Side-chain edits in a minibinder against YkuK

The target is YkuK, an uncharacterized protein from Bacillus subtilis. Its binding site combines largely hydrophobic helical surfaces with exposed strand backbone and neighbouring loops.

Target sequence: MADSFLFYNLSEAQMTFQDVMERLKAFVQKDPRSSYVLSIGTDSQVYRDYTKFITALHLHRTGKGAWGCLKNHTVDRPIHSLREKISLETAYSQETAAHILDGHLMDITDLLLPFTGEGADLTFEVHLDIGKKGLTKDLIQEMTGRITSMGIEAKIKPDSYTAFSYANRFTK

Starting minibinder sequence: NILLQLFLTIVMAEAKKKGLDPPDRKEAYRIAEGIFKRLNEMIEEGYTLEELKEFVEEELKKVEEFYGITLPILREKSFQYAEYMVERREEEQ

Predicted complex (target, then binder):
């Protein structure tokens, strides 16, 4: 089983991370006087012989649509531990977030900065699929703490989205 | 404010580079919010670009001392922000 760092949506397959950043910059450049929310979320599905994780990357132009893409990860075993699933979901979101923080967030900020005061804004969030009753406060704090230590806002249910819901909402 | 998101990510990255415990995000948020709110107020009140840059420098120096980090990139972007806002202010006159 091989994980690759390639993204897709309904319009394009096999996008490199650089391709994704070019698409995000283009989306911003079409309307740089808008407020944007960049979000990442990872969800999982357990199967008999493997566990599939899907990371969504989503850029919402408030009130004016969005652009998004997905990345798959597969683990060659069923993961039944809720703690392990959530920890891996968080780790996959952190992986994509770390790549964005490596200069690319600055690139998007540079596109918006001249239009600050005209509505231009950028928020960066990670959405954690955490909302089930029965999760310990400590587990929730641990996962959110991993995200906030990167300077990124962590959102949990009901304020978060699932990965493949983004793909269905934001592709034509 | 666009600088707020940038402040948070840069402060965390610089602390990590120095091997420090990550700053508390809520605390960093409140500090950034206060700085950039005051900066915007000073812009609206007609402060000169030189005065705005001096304010930014003094506030970021306090942040650097508080967290044990350096913030050259954030200083640069905050200066650029002030430059854009002053230019806009003058165009509206």
């Amino acid at each position: 089983m091989a994980d690759s760092f390639l993204f897709y949506n309904l319009s394009e397959a096999q996008m490199t991370f650089q391709d994704v950043m070019e698409r995000l910059k283009a989306f911003v450049q079409k309307d740089p006087r808008s407020s944007y929310v960049l979000s990442i979320g990872t969800d999982s599905q357990v199967y008999r012989d493997y566990t599939k994780f899907i990371t969504a990357l989503h850029l919402h132009r408030t009130g004016k649509g969005a652009w998004g893409c997905l990345k798959n990860h597969t683990v060659d075993r069923p993961i039944h531990s809720l703690r392990e699933k959530i920890s891996l979901e968080t780790a996959y979101s952190q992986e994509t977030a770390a790549h964005i923080l490596d200069g690319h967030l600055m690139d998007i900020t540079d596109l918006l900065l001249p239009f600050t005061g005209e509505g231009a804004d950028l928020t960066f969030e990670v959405h954690l699929d955490i909302g089930k009753k029965g999760l310990t406060k400590d587990l929730i704090q641990e996962m959110t703490g991993r995200i906030t230590s990167m300077g990124i806002e962590a959102k949990i249910k009901p304020d978060s989205y699932t990965a493949f819901s983004y793909a269905n909402r934001f592709t034509k | 404010n666009i600088l707020l998101q940038l402040f948070l990510t840069i402060v965390m990255a610089e602390a990590k580079k120095k091997g420090l415990d990550p700053p508390d995000r809520k605390e960093a948020y409140r500090i950034a919010e206060g700085i950039f709110k005051r900066l915007n107020e000073m812009i609206e009140e007609g402060y000169t670009l030189e005065e705005l840059k001096e304010f930014v420098e003094e506030e970021l120096k306090k942040v650097e001392e508080f967290y044990g980090i350096t913030l050259p990139i954030l200083r640069e972007k905050s200066f650029q922000y002030a430059e854009y806002m002053v230019e806009r202010r003058e165009e509206e006159q």

All structures and outcomes here are computed predictions, plausible but untested by experiment. Each mutant is built from and compared with the parent, the best design so far. The binder has 93 residues, so every residue numbered above 100 belongs to the target.

The mutant p.Asn1His/p.Arg25Lys leaves predicted binding about the same. In binder helix 2, Lys25 keeps arginine's contacts with target Thr148 and Ile152 but loses Glu153, while position 1 only grazes Asp121 either way. One long, basic side chain seems able to replace the other. The starting design remains the parent.

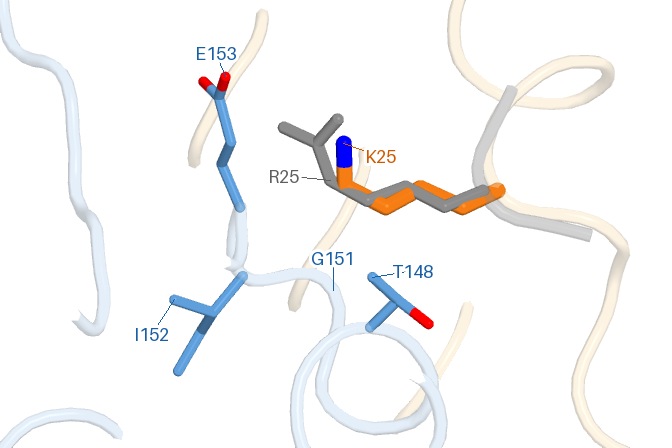
The p.Arg25Lys edit, with the old side chain gray, the new one orange, and target Thr148, Gly151, Ile152 and Glu153 blue. In every panel, a dashed line is a polar contact in that particular model; a bond that most other predictions lack is treated as absent in the text.

With p.Met12Ala/p.Asn40Asp, predicted binding is slightly stronger. In helix 1, Met12 covers target Ser149, Met150 and Gly151, whereas alanine reaches only Met150. Binder Arg25 gains a hydrogen bond to the Gly151 backbone, perhaps because there is more room. Position 40 has no lasting target contact. Both edits are carried forward.

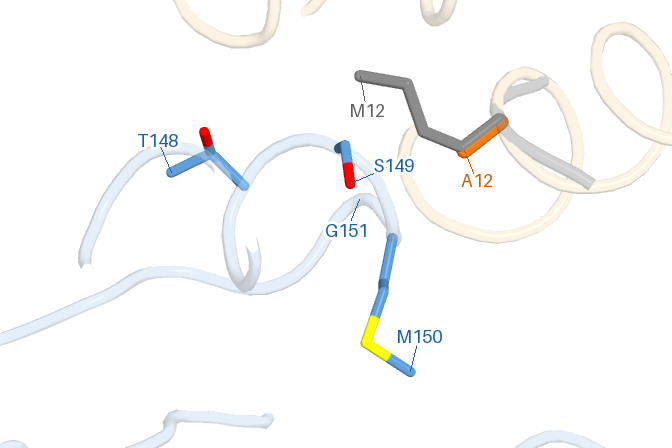
The p.Met12Ala edit beside target Ser149, Met150 and Gly151.

The combination p.Asn1Ser/p.Ala12Ser/p.Arg25Phe outperforms the parent in silico. Phe25 lies against target Thr148, Gly151, Ile152 and Glu153, as arginine does, while Ser12 takes over hydrogen bonding to the Gly151 backbone. Ser1 stays peripheral. A ring for covering the surface and a hydroxyl for bonding may divide the work well, though neither effect is isolated. This mutant becomes the parent.

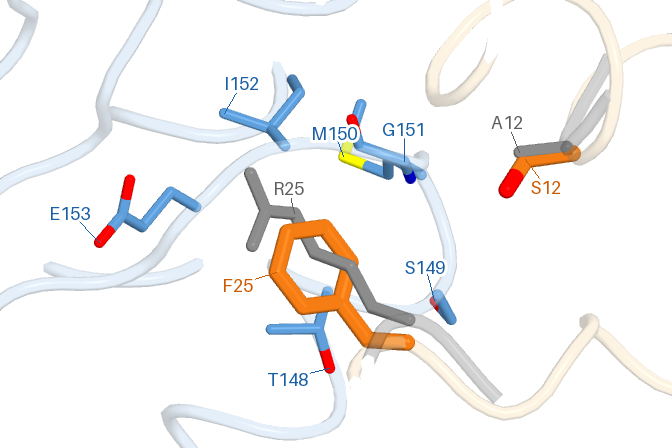
The p.Arg25Phe and p.Ala12Ser edits along target Thr148 through Glu153.

For p.Gln5Asn/p.Ser12Met/p.Arg88Lys, predicted binding is essentially unchanged. In helix 1, the shorter Asn5 bonds to the target backbone at Leu122 instead of Phe124. Met12 trades serine's hydrogen bond for broader contact, and Lys88 in helix 4 preserves the salt bridge to Glu118. The parent stays.

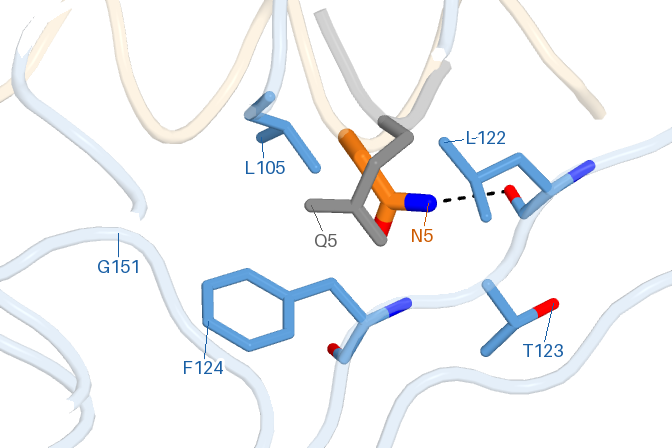
The p.Gln5Asn edit near target Leu122, Thr123 and Phe124.

Predicted binding of p.Gln5Tyr/p.Phe25Thr is far weaker. Tyr5 meets target Leu105 and Phe124 but lacks glutamine's backbone hydrogen bond. Thr25 retains only Thr148, and binder Ser12 loses its bond to Gly151. Added bulk at position 5, lost coverage at 25, or both could be responsible. Neither edit is kept.

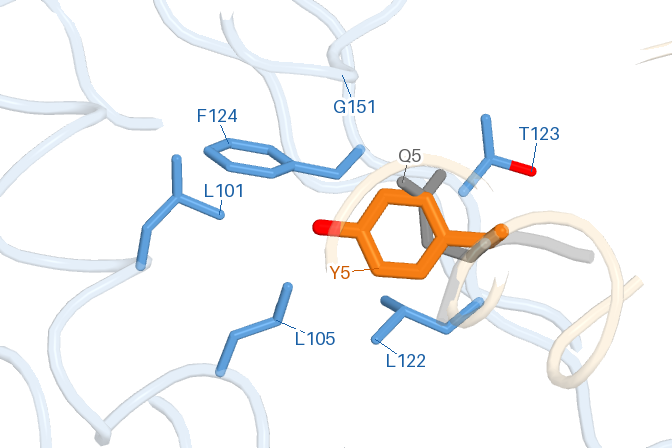
The p.Gln5Tyr edit with target Leu105, Phe124 and Gly151.

The mutant p.Ser1Phe/p.Gln5Trp/p.Pro22Thr/p.Ile73Trp underperforms by a wide margin in silico. Trp5 bonds to the target backbone at Leu122 instead of Phe124 and spreads onto Thr123 and Glu153. Trp73 in helix 4 settles against Met106, while positions 1 and 22 keep their partners. Binder Leu6 and Thr9 lose Met106 and Leu105, respectively, suggesting that the large rings displace helix 1. The edits are dropped.

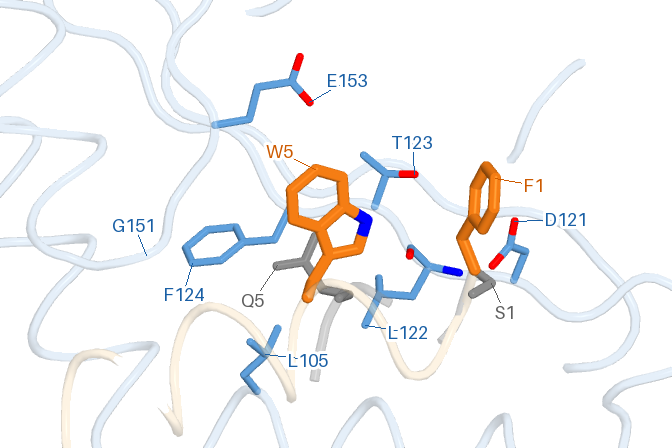
The p.Gln5Trp and p.Ser1Phe edits near target Asp121 through Phe124 and Glu153.

In silico, p.Gln5Ile/p.Lys77Asn/p.Tyr84Val performs much like the parent, which is retained. Ile5 rests against target Leu122 and Thr123 without a hydrogen bond. In helix 4, Asn77 gives up Met106 and the Asp110 salt bridge for Leu113, and Val84 exchanges Leu113 for Thr116. Neither lost polar interaction appears indispensable.

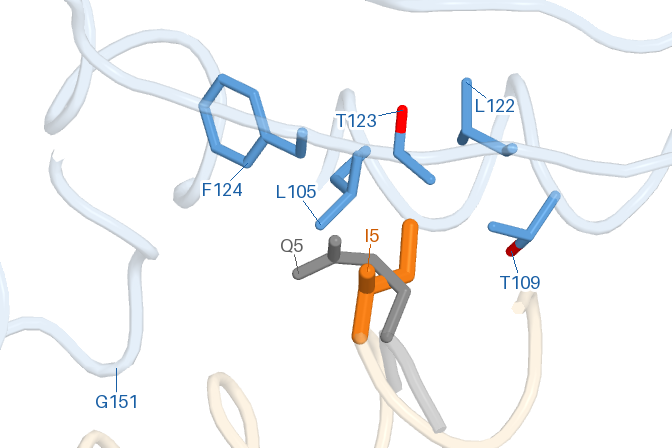
The p.Gln5Ile edit facing target Leu122, Thr123 and Phe124.

The pair p.Arg88Tyr/p.Glu90Asp makes little difference to predicted binding and is not kept. Tyr88 loses the salt bridge to target Glu118 but lies along the loop at Gly117 and Glu118, which may compensate. Position 90 makes no stable contact before or after.

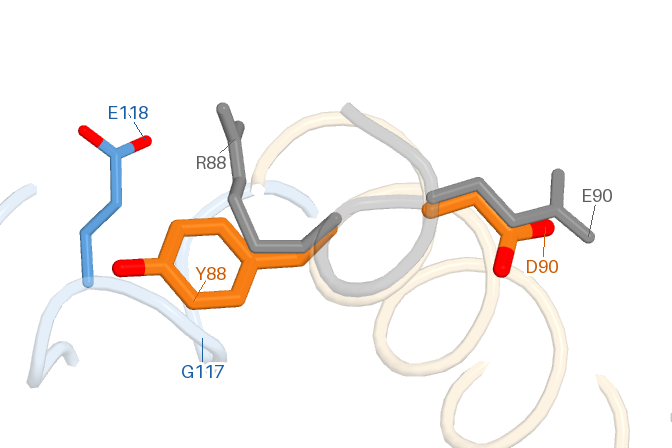
The p.Arg88Tyr and p.Glu90Asp edits, with target Gly117 and Glu118.

With p.Gln5Thr/p.Gln80Glu/p.Glu87Lys, predicted binding holds roughly steady. Thr5 moves the backbone hydrogen bond from target Phe124 to Leu122. Where Gln80 skims Leu113, Glu80 puts a negative charge near Asp110, and repulsion could offset a gain elsewhere. Position 87 remains out of steady contact. The parent is unchanged.

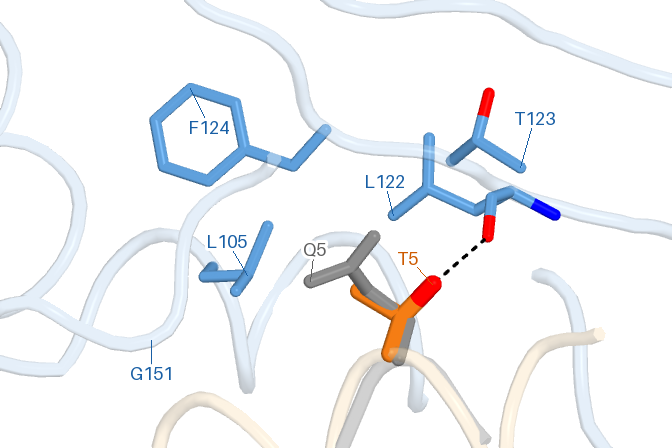
The p.Gln5Thr edit beside target Leu122, Thr123 and Phe124.

The mutant p.Gln5Asn/p.Thr9Val/p.Ser12Met/p.Phe25Tyr roughly matches the parent in silico and is set aside. Asn5 keeps the bond to target Phe124, and Val9, shaped like threonine, keeps Leu101 and Leu105. Met12 again swaps a hydrogen bond for wider contact. Tyr25 covers phenylalanine's patch except Glu153, suggesting that either ring fits.

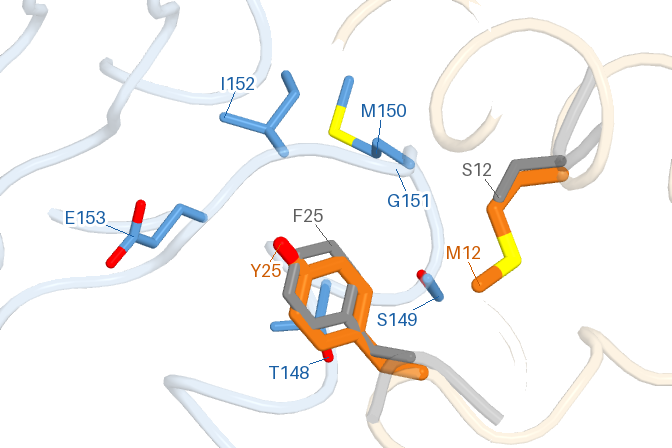
The p.Phe25Tyr and p.Ser12Met edits against target Thr148 through Glu153.

Predicted binding of p.Gln5Ser/p.Ser12His/p.Lys77Arg is comparable to the parent's. Ser5 bonds to the target backbone at Leu122 rather than Phe124, and His12 at Met150 rather than Gly151. Arg77 maintains the Asp110 salt bridge. The exposed backbone seems to accept several hydrogen-bonding arrangements. These edits are not carried forward.

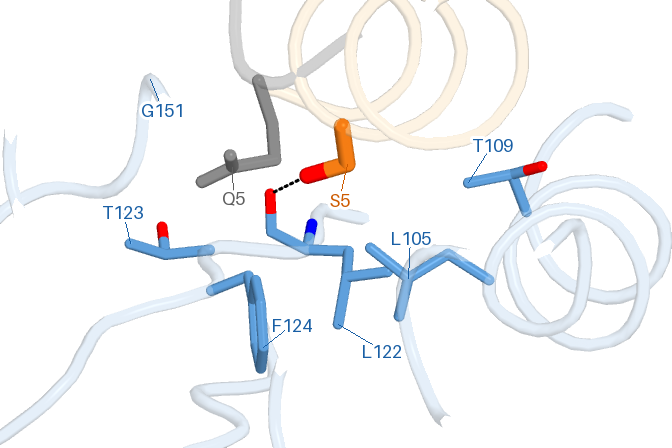
The p.Gln5Ser edit near target Leu122, Thr123 and Phe124.

For p.Ser1Asp/p.Pro22Tyr/p.Lys77Tyr/p.Met85Arg, predicted binding is weaker. In a binder loop, Tyr22 adds hydrogen bonds to the backbone of target Thr148 and Gly151. Tyr77 broadens its contacts and replaces the Asp110 salt bridge with a hydrogen bond. However, Asp1 brings like charge close to Asp121 despite bonding to it, Arg85 loses Gly117, and helix 1 sheds contacts with Leu105, Met106 and Thr109. These costs may outweigh the additions, and the parent stands.

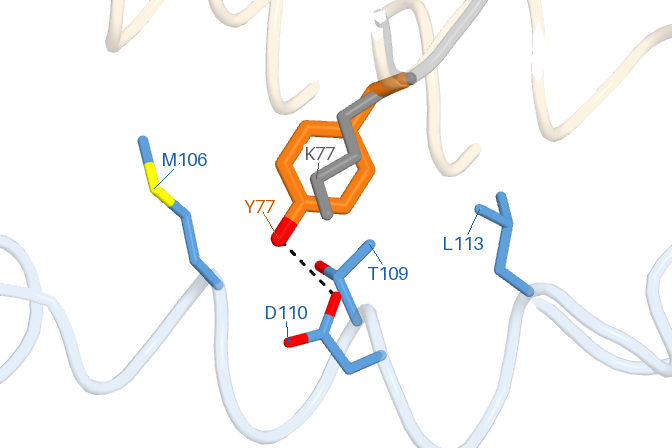
The p.Lys77Tyr edit with target Met106, Thr109, Asp110 and Leu113.

The set p.Ser1Asn/p.Thr9His/p.Phe25Ser/p.Ile73Leu greatly underperforms in silico and is discarded. His9 bonds to the backbone of target Leu101 but loses Leu105, and Ser25 reaches only Thr148. Asn1 remains marginal, while Leu73 leans on Met106. The shrunken contact at 25 echoes the threonine mutant, though a larger polar residue at 9 may also suit the leucines poorly.

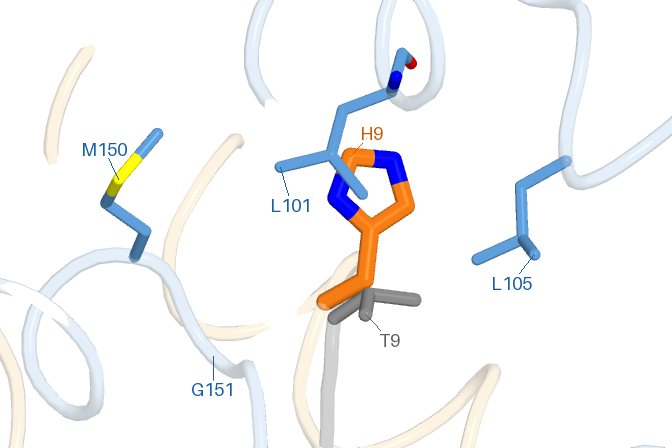
The p.Thr9His edit among target Leu101, Leu105, Met150 and Gly151.

With p.Ile2Phe/p.Gln5Phe/p.Ile10Trp/p.Tyr84Ile, predicted binding is much weaker. Phe2 extends to target Thr116, Ala120 and Leu122, Trp10 engages Met106, and Ile84 adds Thr116. Phe5 abandons the Phe124 hydrogen bond for contact with Leu105 and Leu122, while binder Leu6 loses Thr109 and Thr9 loses Leu105. The new rings may keep helix 1 from seating well. The parent is retained.

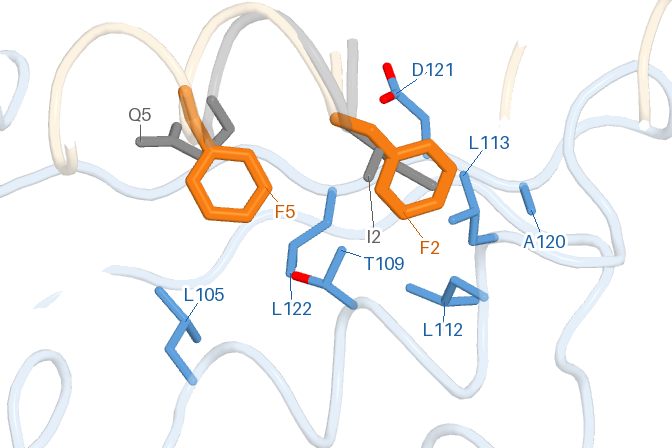
The p.Ile2Phe and p.Gln5Phe edits near target Leu105, Thr109, Leu112 and Leu122.

The mutant p.Gln5Thr/p.Glu57Arg/p.Arg88Tyr/p.Glu91Ala slightly outperforms the parent in silico and replaces it. Thr5 bonds to the target backbone at Leu122 instead of Phe124. Tyr88 trades the Glu118 salt bridge for contact with Gly117 and a bond to its backbone. Both edits also occur in neutral mutants, and positions 57 and 91 have no persistent target contact, so the contacts do not fully explain the gain.

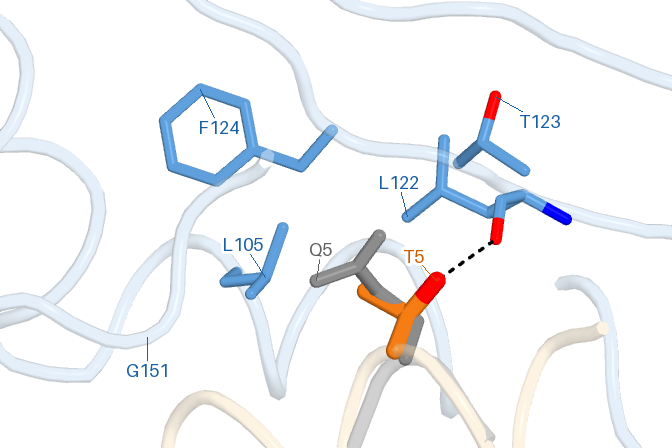
The p.Gln5Thr edit with target Leu105, Leu122 and Phe124.

The pair p.Thr9Val/p.Glu92Asn leaves predicted binding about level and is not adopted. Val9 touches target Leu101 and Leu105 just as threonine does, and position 92 stays off the interface. Shape probably matters more than the hydroxyl at position 9.

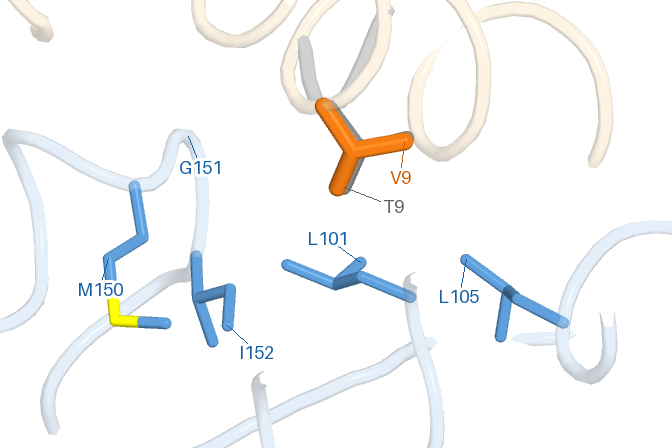
The p.Thr9Val edit beside target Leu101 and Leu105.

The best design overall differs from the start by p.Asn1Ser/p.Gln5Thr/p.Met12Ser/p.Arg25Phe/p.Asn40Asp/p.Glu57Arg/p.Arg88Tyr/p.Glu91Ala. Its predicted binding is far stronger than the start's, and its interface is modelled with confidence.

Its sequence: SILLTLFLTIVSAEAKKKGLDPPDFKEAYRIAEGIFKRLDEMIEEGYTLEELKEFVREELKKVEEFYGITLPILREKSFQYAEYMVEYREAEQ

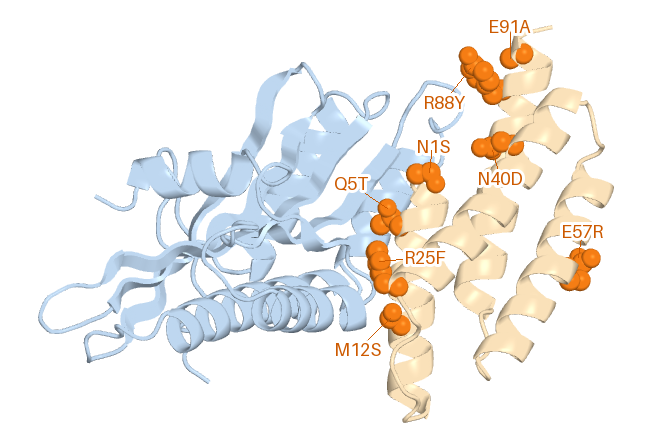
The whole final complex, with the target pale blue, the binder pale orange, and side chains that differ from the start as orange spheres.

Against this target, the predictions favor a closely seated helix 1, with binder Ile2, Leu6 and a compact threonine or valine at 9 lining the target helix from Leu101 to Leu113. Position 5 accepts small or medium side chains, usually bonded to the backbone of Leu122 or Phe124. Around target Gly151, the favored pairing is an aromatic ring at 25 with serine at 12, although 12 tolerates alternatives. Helix 4 covers the region from Met106 to Glu118 through Ile73, Lys77, Tyr81, Tyr84, Met85 and Tyr88, and neither salt bridge seen there seems essential.

The predictions argue against aromatic rings at 5, small polar residues at 25 and, more tentatively, acidic residues near target Asp121. Each warning comes from mutants with several edits. Added bulk elsewhere appears to be a poor trade when helix 1 loses its fit against Leu105, Met106 and Thr109.